User: The target is the bacterial DNA-binding protein HU: MSETYNKKLLSESIAGKLDISKKQANEFIETFLDEVKEILENKGTVDLAGFGKFEVRHRAERDGFNPQTKEKIRIAASHSVGFKPAKALKDAVK

The starting nanobody, numbered sequentially like the target, is: QVQLQESGGGLVQAGGSLRLSCAASGSISDNDFVGWYRQAPGKQREFVAISFAFVTDYAGSVKGRFTISRDNAKNTVYLQMNSLEPEDTAVYYCNVLKSSTLYWGQGTQVTVSA

Co-folded model of the target and the binder:
Amino acid sequence: MSETYNKKLLSESIAGKLDISKKQANEFIETFLDEVKEILENKGTVDLAGFGKFEVRHRAERDGFNPQTKEKIRIAASHSVGFKPAKALKDAVK
Amino acid sequence: QVQLQESGGGLVQAGGSLRLSCAASGSISDNDFVGWYRQAPGKQREFVAISFAFVTDYAGSVKGRFTISRDNAKNTVYLQMNSLEPEDTAVYYCNVLKSSTLYWGQGTQVTVSA
Repeated sequence: MSETYNKKLLSESIAGKLDISKKQANEFIETFLDEVKEILENKGTVDLAGFGKFEVRHRAERDGFNPQTKEKIRIAASHSVGFKPAKALKDAVK
Repeated sequence: QVQLQESGGGLVQAGGSLRLSCAASGSISDNDFVGWYRQAPGKQREFVAISFAFVTDYAGSVKGRFTISRDNAKNTVYLQMNSLEPEDTAVYYCNVLKSSTLYWGQGTQVTVSA
């Protein structure tokens, strides 16, 4: 058994727990991931109590340095995706 | 341990509507799977509807006619059933998956007459 679960293996596990088909479980997972993506694209937050929070972080424009050219550069503002685990999840993996 | 109690079943004529309720003894959150299943006489229990967070899905035979919803503040799950057909006659069960354990209600009878 692989220690890495992909969507197929997750679908099989969820299907067994919910007594639904593997196809239905896969469809459900795909829909969930699409909704999370859409919310983050709109700079929203997905907060799943007891599990964790998916969020978008804003990084302000700043000065930087190119170590190869030894020149100062201006780093544009950007966004990144973050996941903040809930305490219960952090405790579960200790 | 979660205890579930369905209500709202009964006799209805074809084309009619019913709303089933499922009250839970404990809290329900968006990251709990909740669902409705049904079992007609002599048949295996079959999936009807499921909800997780902001996602819902339905069996093909009820899609467009049935709507699952929930009110987490009241620890209650609903099934709105419209355009009922005699083939929808069954005992309807709600369930909740919490901590890898699937908890079931005792069922409520829905009978759709021609």

All structures and effects here are computed predictions, not measurements.

Would you expect Thr56His to loosen this binder's hold on the target?

Expert: No, the predicted hold is about the same. Thr56, in CDR2, only grazes the target's Phe28, and histidine finds no steady partner. The binder's Ser100 also loses its hydrogen bond to target Lys17, at no evident cost. The starting design remains the parent sequence.

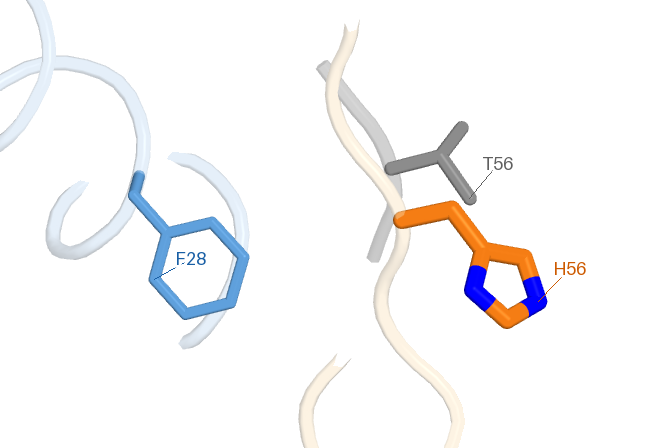
Thr56His beside target Phe28, with the old side chain gray, the new one orange and target residues blue. In every panel, a dashed line is a polar contact in that particular model; some don't hold up in repeat predictions, and the text doesn't count them.

User: Say whether Asp57Tyr hurts or helps binding.

Expert: It is predicted to help. Asp57, in CDR2, touches target Phe28 but puts a negative charge near target Glu27. Tyrosine packs against the target's Gln24, Glu27 and Phe28 and hydrogen-bonds to Glu27, so a likely repulsion gives way to a favorable contact. This mutant becomes the parent sequence.

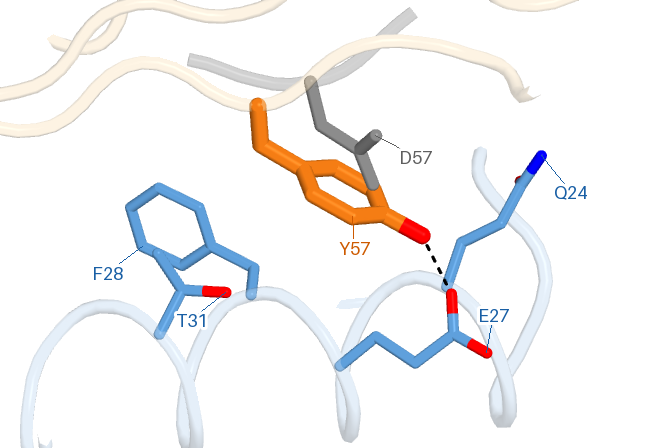
Asp57Tyr with target Gln24, Glu27, Phe28 and Thr31.

User: Following Asn31Leu/Phe54Met/Thr56Ser/Ser100Asn, how does the binder compare with the parent sequence?

Expert: It is predicted to bind better. In CDR1, Leu31 trades a hydrogen bond to the backbone of target Ala49 for packing on target Gly50. In CDR2, flexible Met54 keeps phenylalanine's contacts with the target's Phe32, Glu35, Ile39 and Val46 and adds Val36, while Ser56 has no steady partner. In CDR3, Asn100 hydrogen-bonds to target Lys17, which serine only brushes in the parent sequence. No single mutation can take the credit, and all four are carried forward.

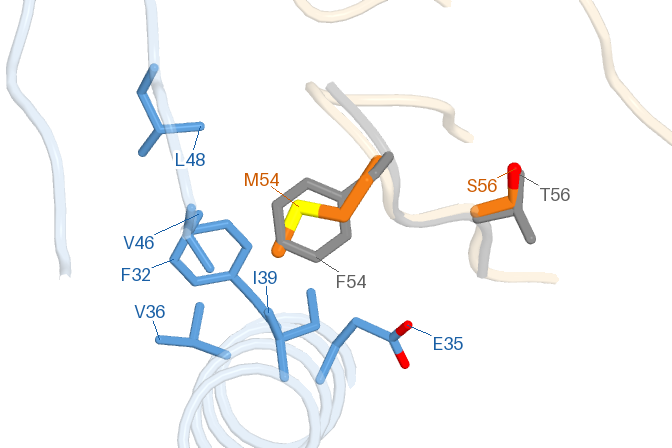
Phe54Met and Thr56Ser with target Phe32, Glu35, Val36, Ile39 and Val46.

User: Verdict on Tyr57Arg?

Expert: Strongly detrimental in the prediction. Arginine might seem a natural partner for target Glu27, but the mutant has no reliable binding pose. The position probably needs the ring's packing on target Gln24 and Phe28 more than an opposite charge. Tyr57 stays.

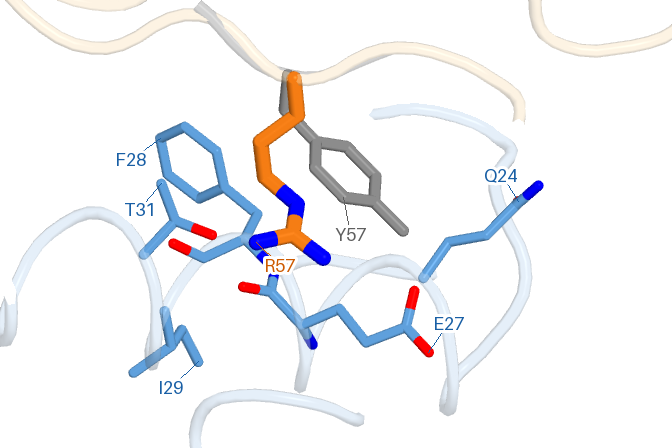
Tyr57Arg laid onto the parent sequence's pose, near target Gln24, Glu27 and Phe28.

User: Would you expect Ile50Leu/Tyr57Arg/Leu97Gln/Asn100Phe to loosen the hold?

Expert: Yes, the predicted hold is far looser, with no dependable pose. In the parent sequence, Ile50 of CDR2 touches target Ile20, Leu97 of CDR3 lies against target Lys17 and Leu18, and Asn100 bonds to Lys17. Tyr57Arg is just as damaging alone, so this says little about the other mutations. The set is dropped.

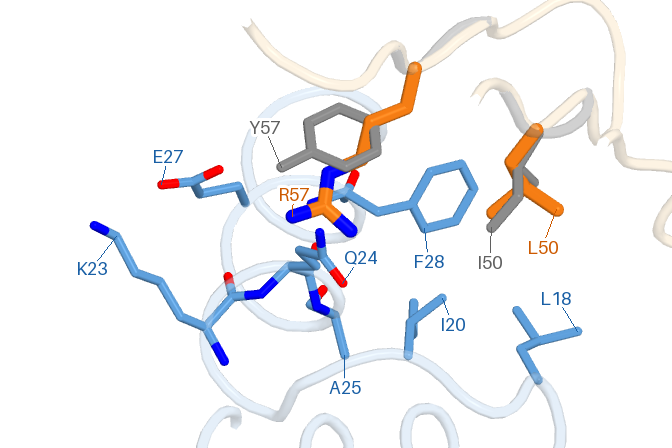
Tyr57Arg and Ile50Leu laid onto the parent sequence's pose, near target Leu18, Ile20, Glu27 and Phe28.

User: Does Val55Tyr hurt or help?

Expert: It hurts predicted binding badly. Tyrosine touches the same target residues as this CDR2 valine: Phe28, Thr31, Phe32 and Glu35. However, the binder's neighboring Met54 loses target Phe32, Glu35 and Val36, which suggests that the large ring crowds it off the helix. Val55 stays.

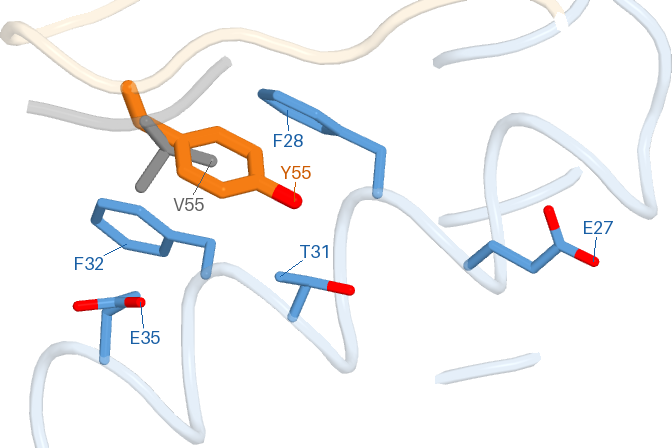
Val55Tyr against target Phe28, Thr31, Phe32 and Glu35.

User: After Leu31Asn/Tyr57Asp/Asn100Ser/Thr101Asp, how does the binder compare with the parent sequence?

Expert: It is predicted to bind worse. Asn31 regains its bond to the backbone of target Ala49, but Asp57 again sits near target Glu27, and Ser100 hardly reaches target Lys17. Position 101, in CDR3, has no steady contact either way. Undoing the helpful Asp57Tyr is a plausible cause, though it is not isolated here. None of these is kept.

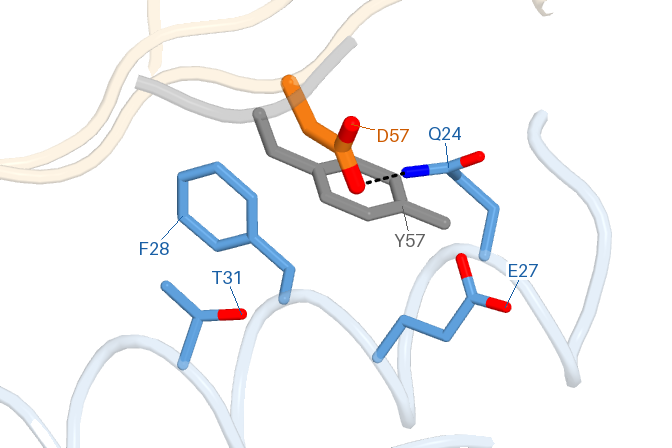
Tyr57Asp with target Gln24, Glu27, Phe28 and Thr31.

User: What is the verdict on Phe33Asp?

Expert: Severely detrimental, as modelled, and no trustworthy pose emerges. Phe33, in CDR1, rests on the target's Leu18 and Phe28. Aspartate removes the ring and would put a charge against these nonpolar side chains, which is probably costly. Phe33 stays.

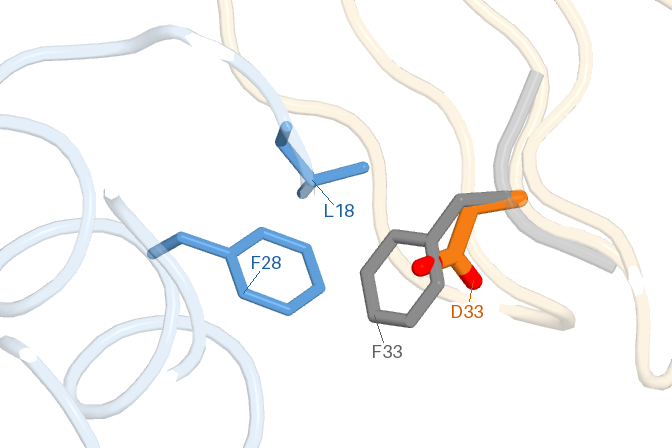
Phe33Asp laid onto the parent sequence's pose, near target Leu18 and Phe28.

User: Would you expect Tyr57Asp by itself to loosen the hold?

Expert: Yes, the modelled hold loosens. Aspartate still touches target Phe28, but loses the packing on Gln24 and the hydrogen bond to Glu27, whose charge it shares. This mutation alone could account for the decline of the four-mutation set containing it. The parent sequence keeps tyrosine.

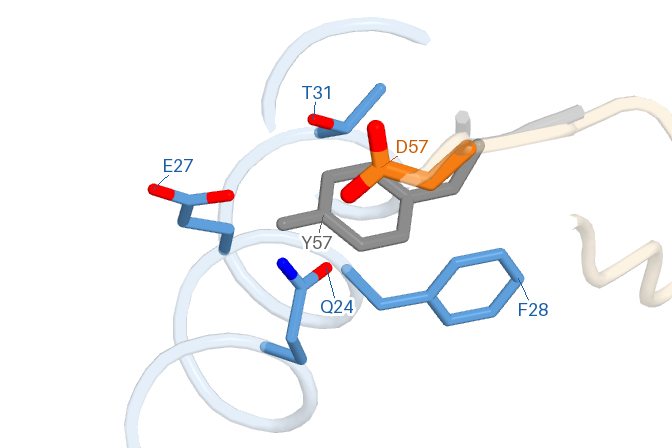
Tyr57Asp beside target Gln24, Glu27 and Phe28.

User: Say whether Leu31Tyr/Phe33Ile/Asn100Lys/Leu102Glu hurts or helps.

Expert: It is predicted to hurt greatly, leaving no credible pose. The mutant replaces the side chains that meet the target's Gly50, Phe28, Leu18 and Lys17. Lys100 could repel target Lys17, and Glu102 in CDR3 puts a charge where leucine covers target Leu18. The blame cannot be apportioned, and the set is discarded.

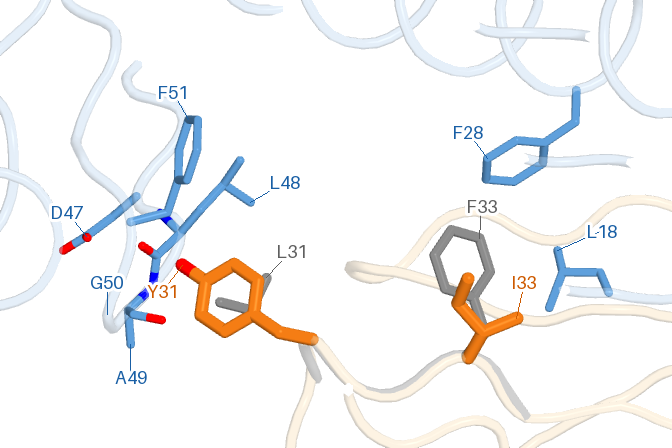
Leu31Tyr and Phe33Ile laid onto the parent sequence's pose, near target Leu18, Phe28, Gly50 and Phe51.

User: Following Leu97Thr, how does binding compare with the parent sequence?

Expert: It is computed to be worse. Leu97 spans the target's Lys17 and Leu18, whereas threonine reaches only Leu18, and the binder's Leu102 loses its own contact with Leu18. The shorter, more polar side chain apparently covers this end of the helix less well. Leu97 stays.

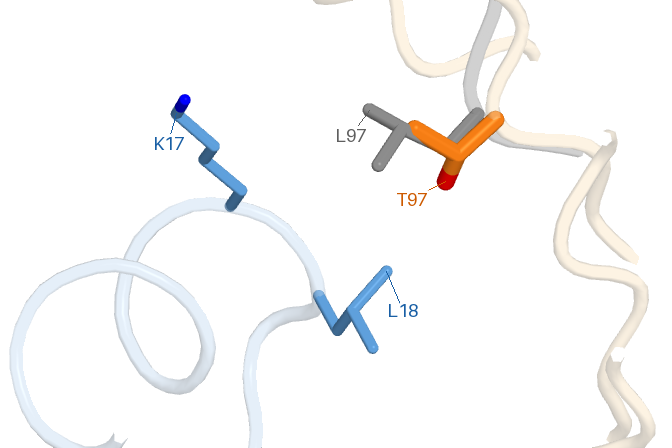
Leu97Thr with target Lys17 and Leu18.

User: Verdict on Phe33Trp?

Expert: Detrimental, by prediction. Tryptophan keeps target Leu18 and Phe28 and even reaches Ile14. Elsewhere the binder shifts: Ile50 moves from target Ile20 to Phe28, Ala53 picks up target Phe32, and Met54 loses Phe32 and Glu35. The larger ring may disturb how CDR2 sits, so phenylalanine is retained.

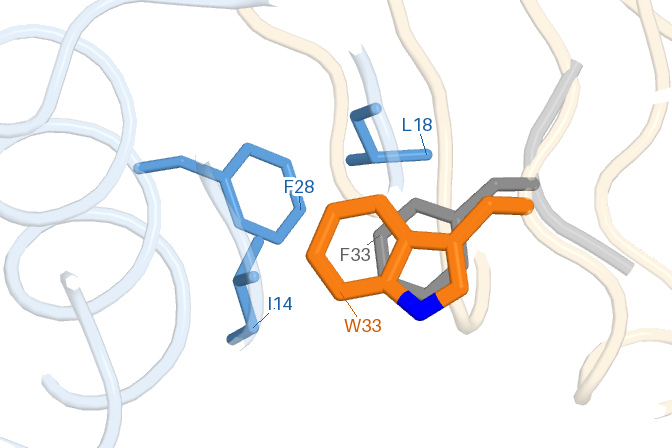
Phe33Trp with target Ile14, Leu18 and Phe28.

User: Would you expect Ile50Phe to loosen the hold?

Expert: No, the computed hold is essentially unchanged. Phenylalanine meets target Leu18 and Phe28 in place of Ile20, while the binder's Leu31 leaves target Gly50 and its Tyr57 leaves target Phe28. Gains and losses may cancel. The parent sequence is unchanged.

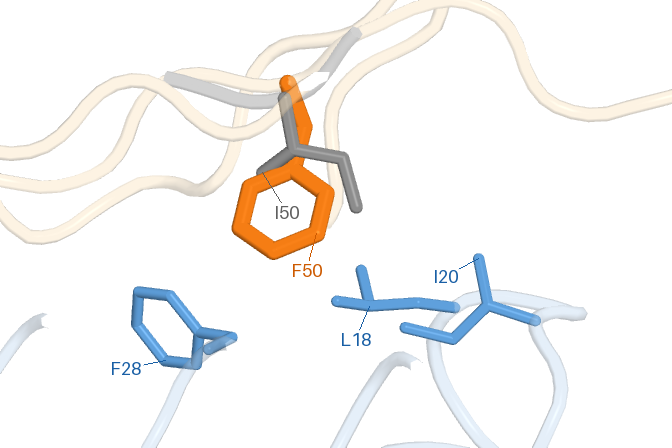
Ile50Phe among target Leu18, Ile20 and Phe28.

User: Does Phe33Tyr/Ile50Phe/Tyr57Trp/Leu97Ala hurt or help?

Expert: It hurts heavily in the prediction, and no convincing pose is found. Ile50Phe is tolerated alone, which points to the other mutations or their combination. Tyr33 brings a hydroxyl toward nonpolar target Leu18 and Phe28, Trp57 removes the hydroxyl suited to target Glu27, and Ala97 has little to offer target Lys17 and Leu18. Any could contribute, and none is kept.

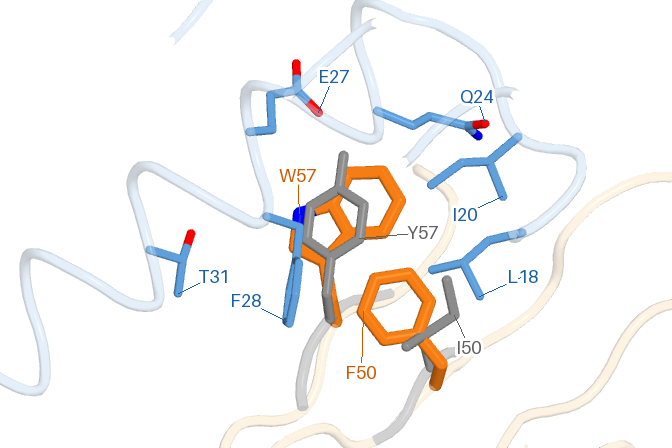
Tyr57Trp and Ile50Phe with target Leu18, Ile20, Gln24, Glu27 and Phe28.

User: With Leu97Tyr, how does the binder compare with the parent sequence?

Expert: It is expected to bind comparably. Tyrosine spans target Lys17 and Leu18 as leucine does, although the binder loses Asn100's bond to Lys17 and Ile50's contact with target Ile20. Taken with the threonine result, this suggests that position 97 needs enough reach to cover both residues. With no gain, Leu97 stays.

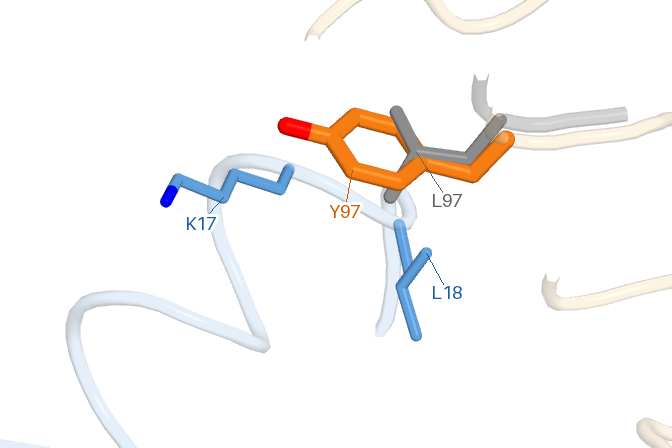
Leu97Tyr against target Lys17 and Leu18.

User: And the verdict on Leu102Glu?

Expert: Highly detrimental, according to the prediction. Leucine packs on target Leu18, while glutamate gives that up and only skims target Lys17, forming no salt bridge. The binder's framework Tyr37 also loses target Ile20. Nonpolar cover for Leu18 seems important, and this mutation could suffice to explain the earlier combination containing it. Leu102 stays.

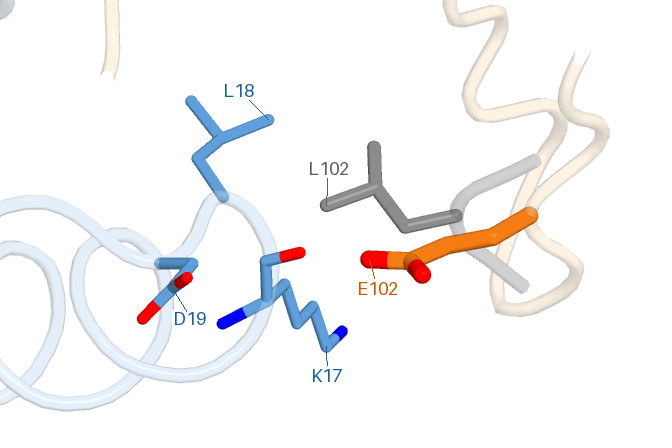
Leu102Glu near target Lys17, Leu18 and Asp19.

User: Would you expect Phe52Ala to loosen the hold?

Expert: Yes, it is predicted to loosen. Phe52, in CDR2, packs against the target's Phe28 and Phe32, whereas alanine scarcely touches Phe28. Neighbors rearrange, with the binder's Ala53 gaining target Phe32 and Met54 losing it, but they apparently cannot replace the ring. Phe52 stays.

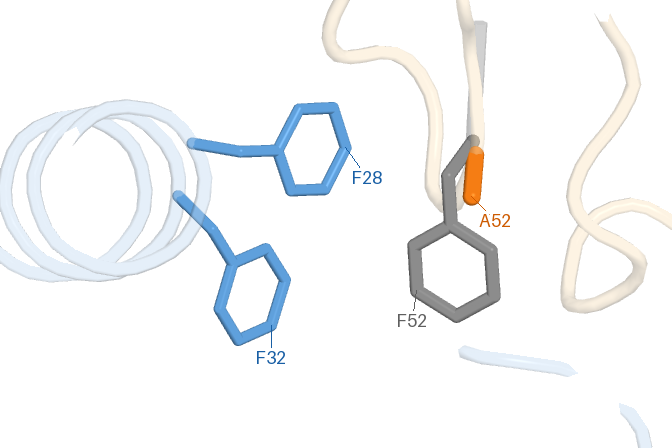
Phe52Ala with target Phe28 and Phe32.

User: Say whether Ile50Leu on its own hurts or helps.

Expert: It helps predicted binding. Leucine packs on target Leu18 and Phe28 where isoleucine touches Ile20, though the binder's Leu31 loses target Gly50. Phenylalanine reaches the same pair without benefit, so those contacts alone do not explain the gain. Leucine may simply fit better, since it leaves the binder's Tyr57 resting on Phe28. This mutant becomes the parent sequence.

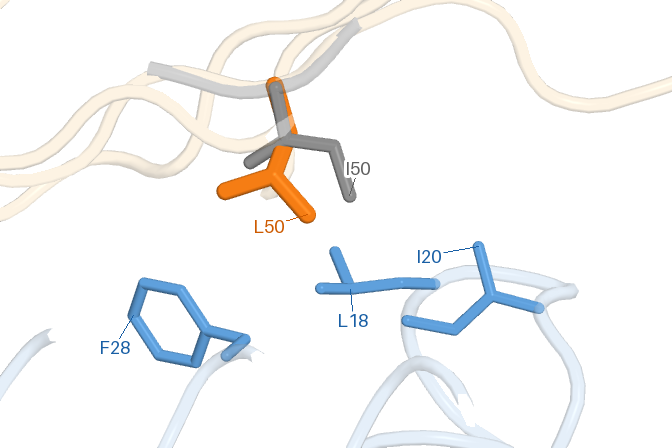
Ile50Leu among target Leu18, Ile20 and Phe28.

User: Following Tyr57Asp, how does the binder compare with this parent sequence?

Expert: It is predicted to bind worse. Aspartate again gives up the packing on target Gln24 and Glu27 and replaces a hydrogen bond with a like charge. The binder's Leu31 regains target Gly50, evidently without making up the loss. Tyr57 stays.

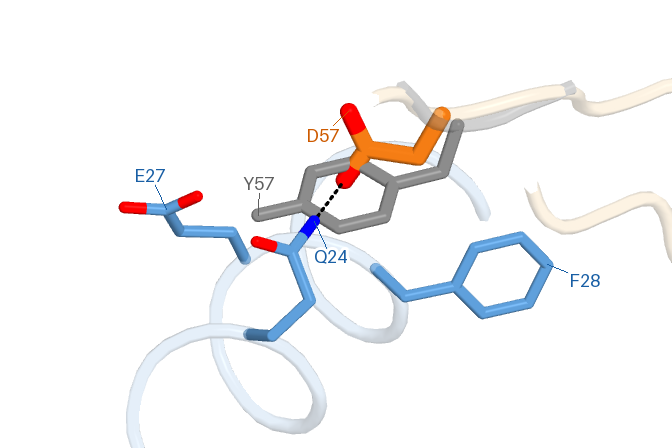
Tyr57Asp next to target Gln24, Glu27 and Phe28.

User: Which design is best overall?

Expert: The one carrying Asn31Leu/Ile50Leu/Phe54Met/Thr56Ser/Asp57Tyr/Ser100Asn. It is predicted to bind far better than the starting nanobody, with moderate confidence in the modelled interface.

Its sequence is: QVQLQESGGGLVQAGGSLRLSCAASGSISDLDFVGWYRQAPGKQREFVALSFAMVSYYAGSVKGRFTISRDNAKNTVYLQMNSLEPEDTAVYYCNVLKSNTLYWGQGTQVTVSA

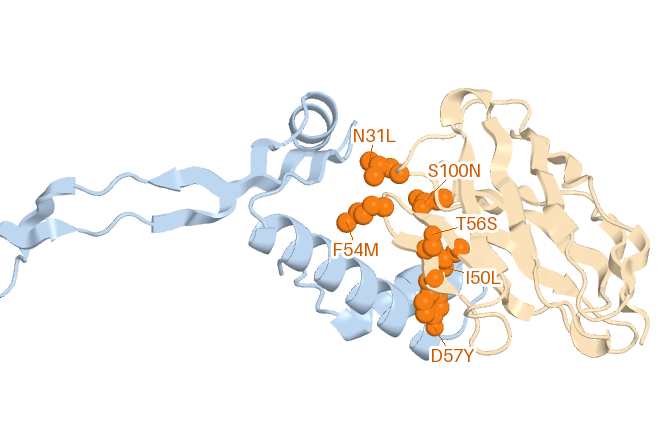
The whole final complex, with the target pale blue, the binder pale orange and side chains that differ from the start as orange spheres.

User: What does this target want from a binder?

Expert: The predictions favor well-fitted nonpolar cover for the target's Leu18, Phe28 and Phe32. On the binder, that means phenylalanine at 33 and 52, leucine at 50 and 102, and leucine or tyrosine at 97. Compact Val55 sits beside Met54, which extends toward target Val36 and Ile39, while framework Tyr37 and Phe47 cover target Ile20.

Among polar contacts, the best supported is binder Tyr57, which packs along the helix and hydrogen-bonds to target Glu27. The binder's Asn100 bonds to target Lys17 and its Leu31 ends up on target Phe51, but these and Met54 are favored only as part of a group. Position 56 appears to matter little.

The predictions argue against charged side chains at binder positions 33, 57 and 102, even when an opposite charge lies nearby on the target. They also disfavor shrinking 52 or 97, and adding bulk at 33 or 55, where it seems to displace neighboring contacts.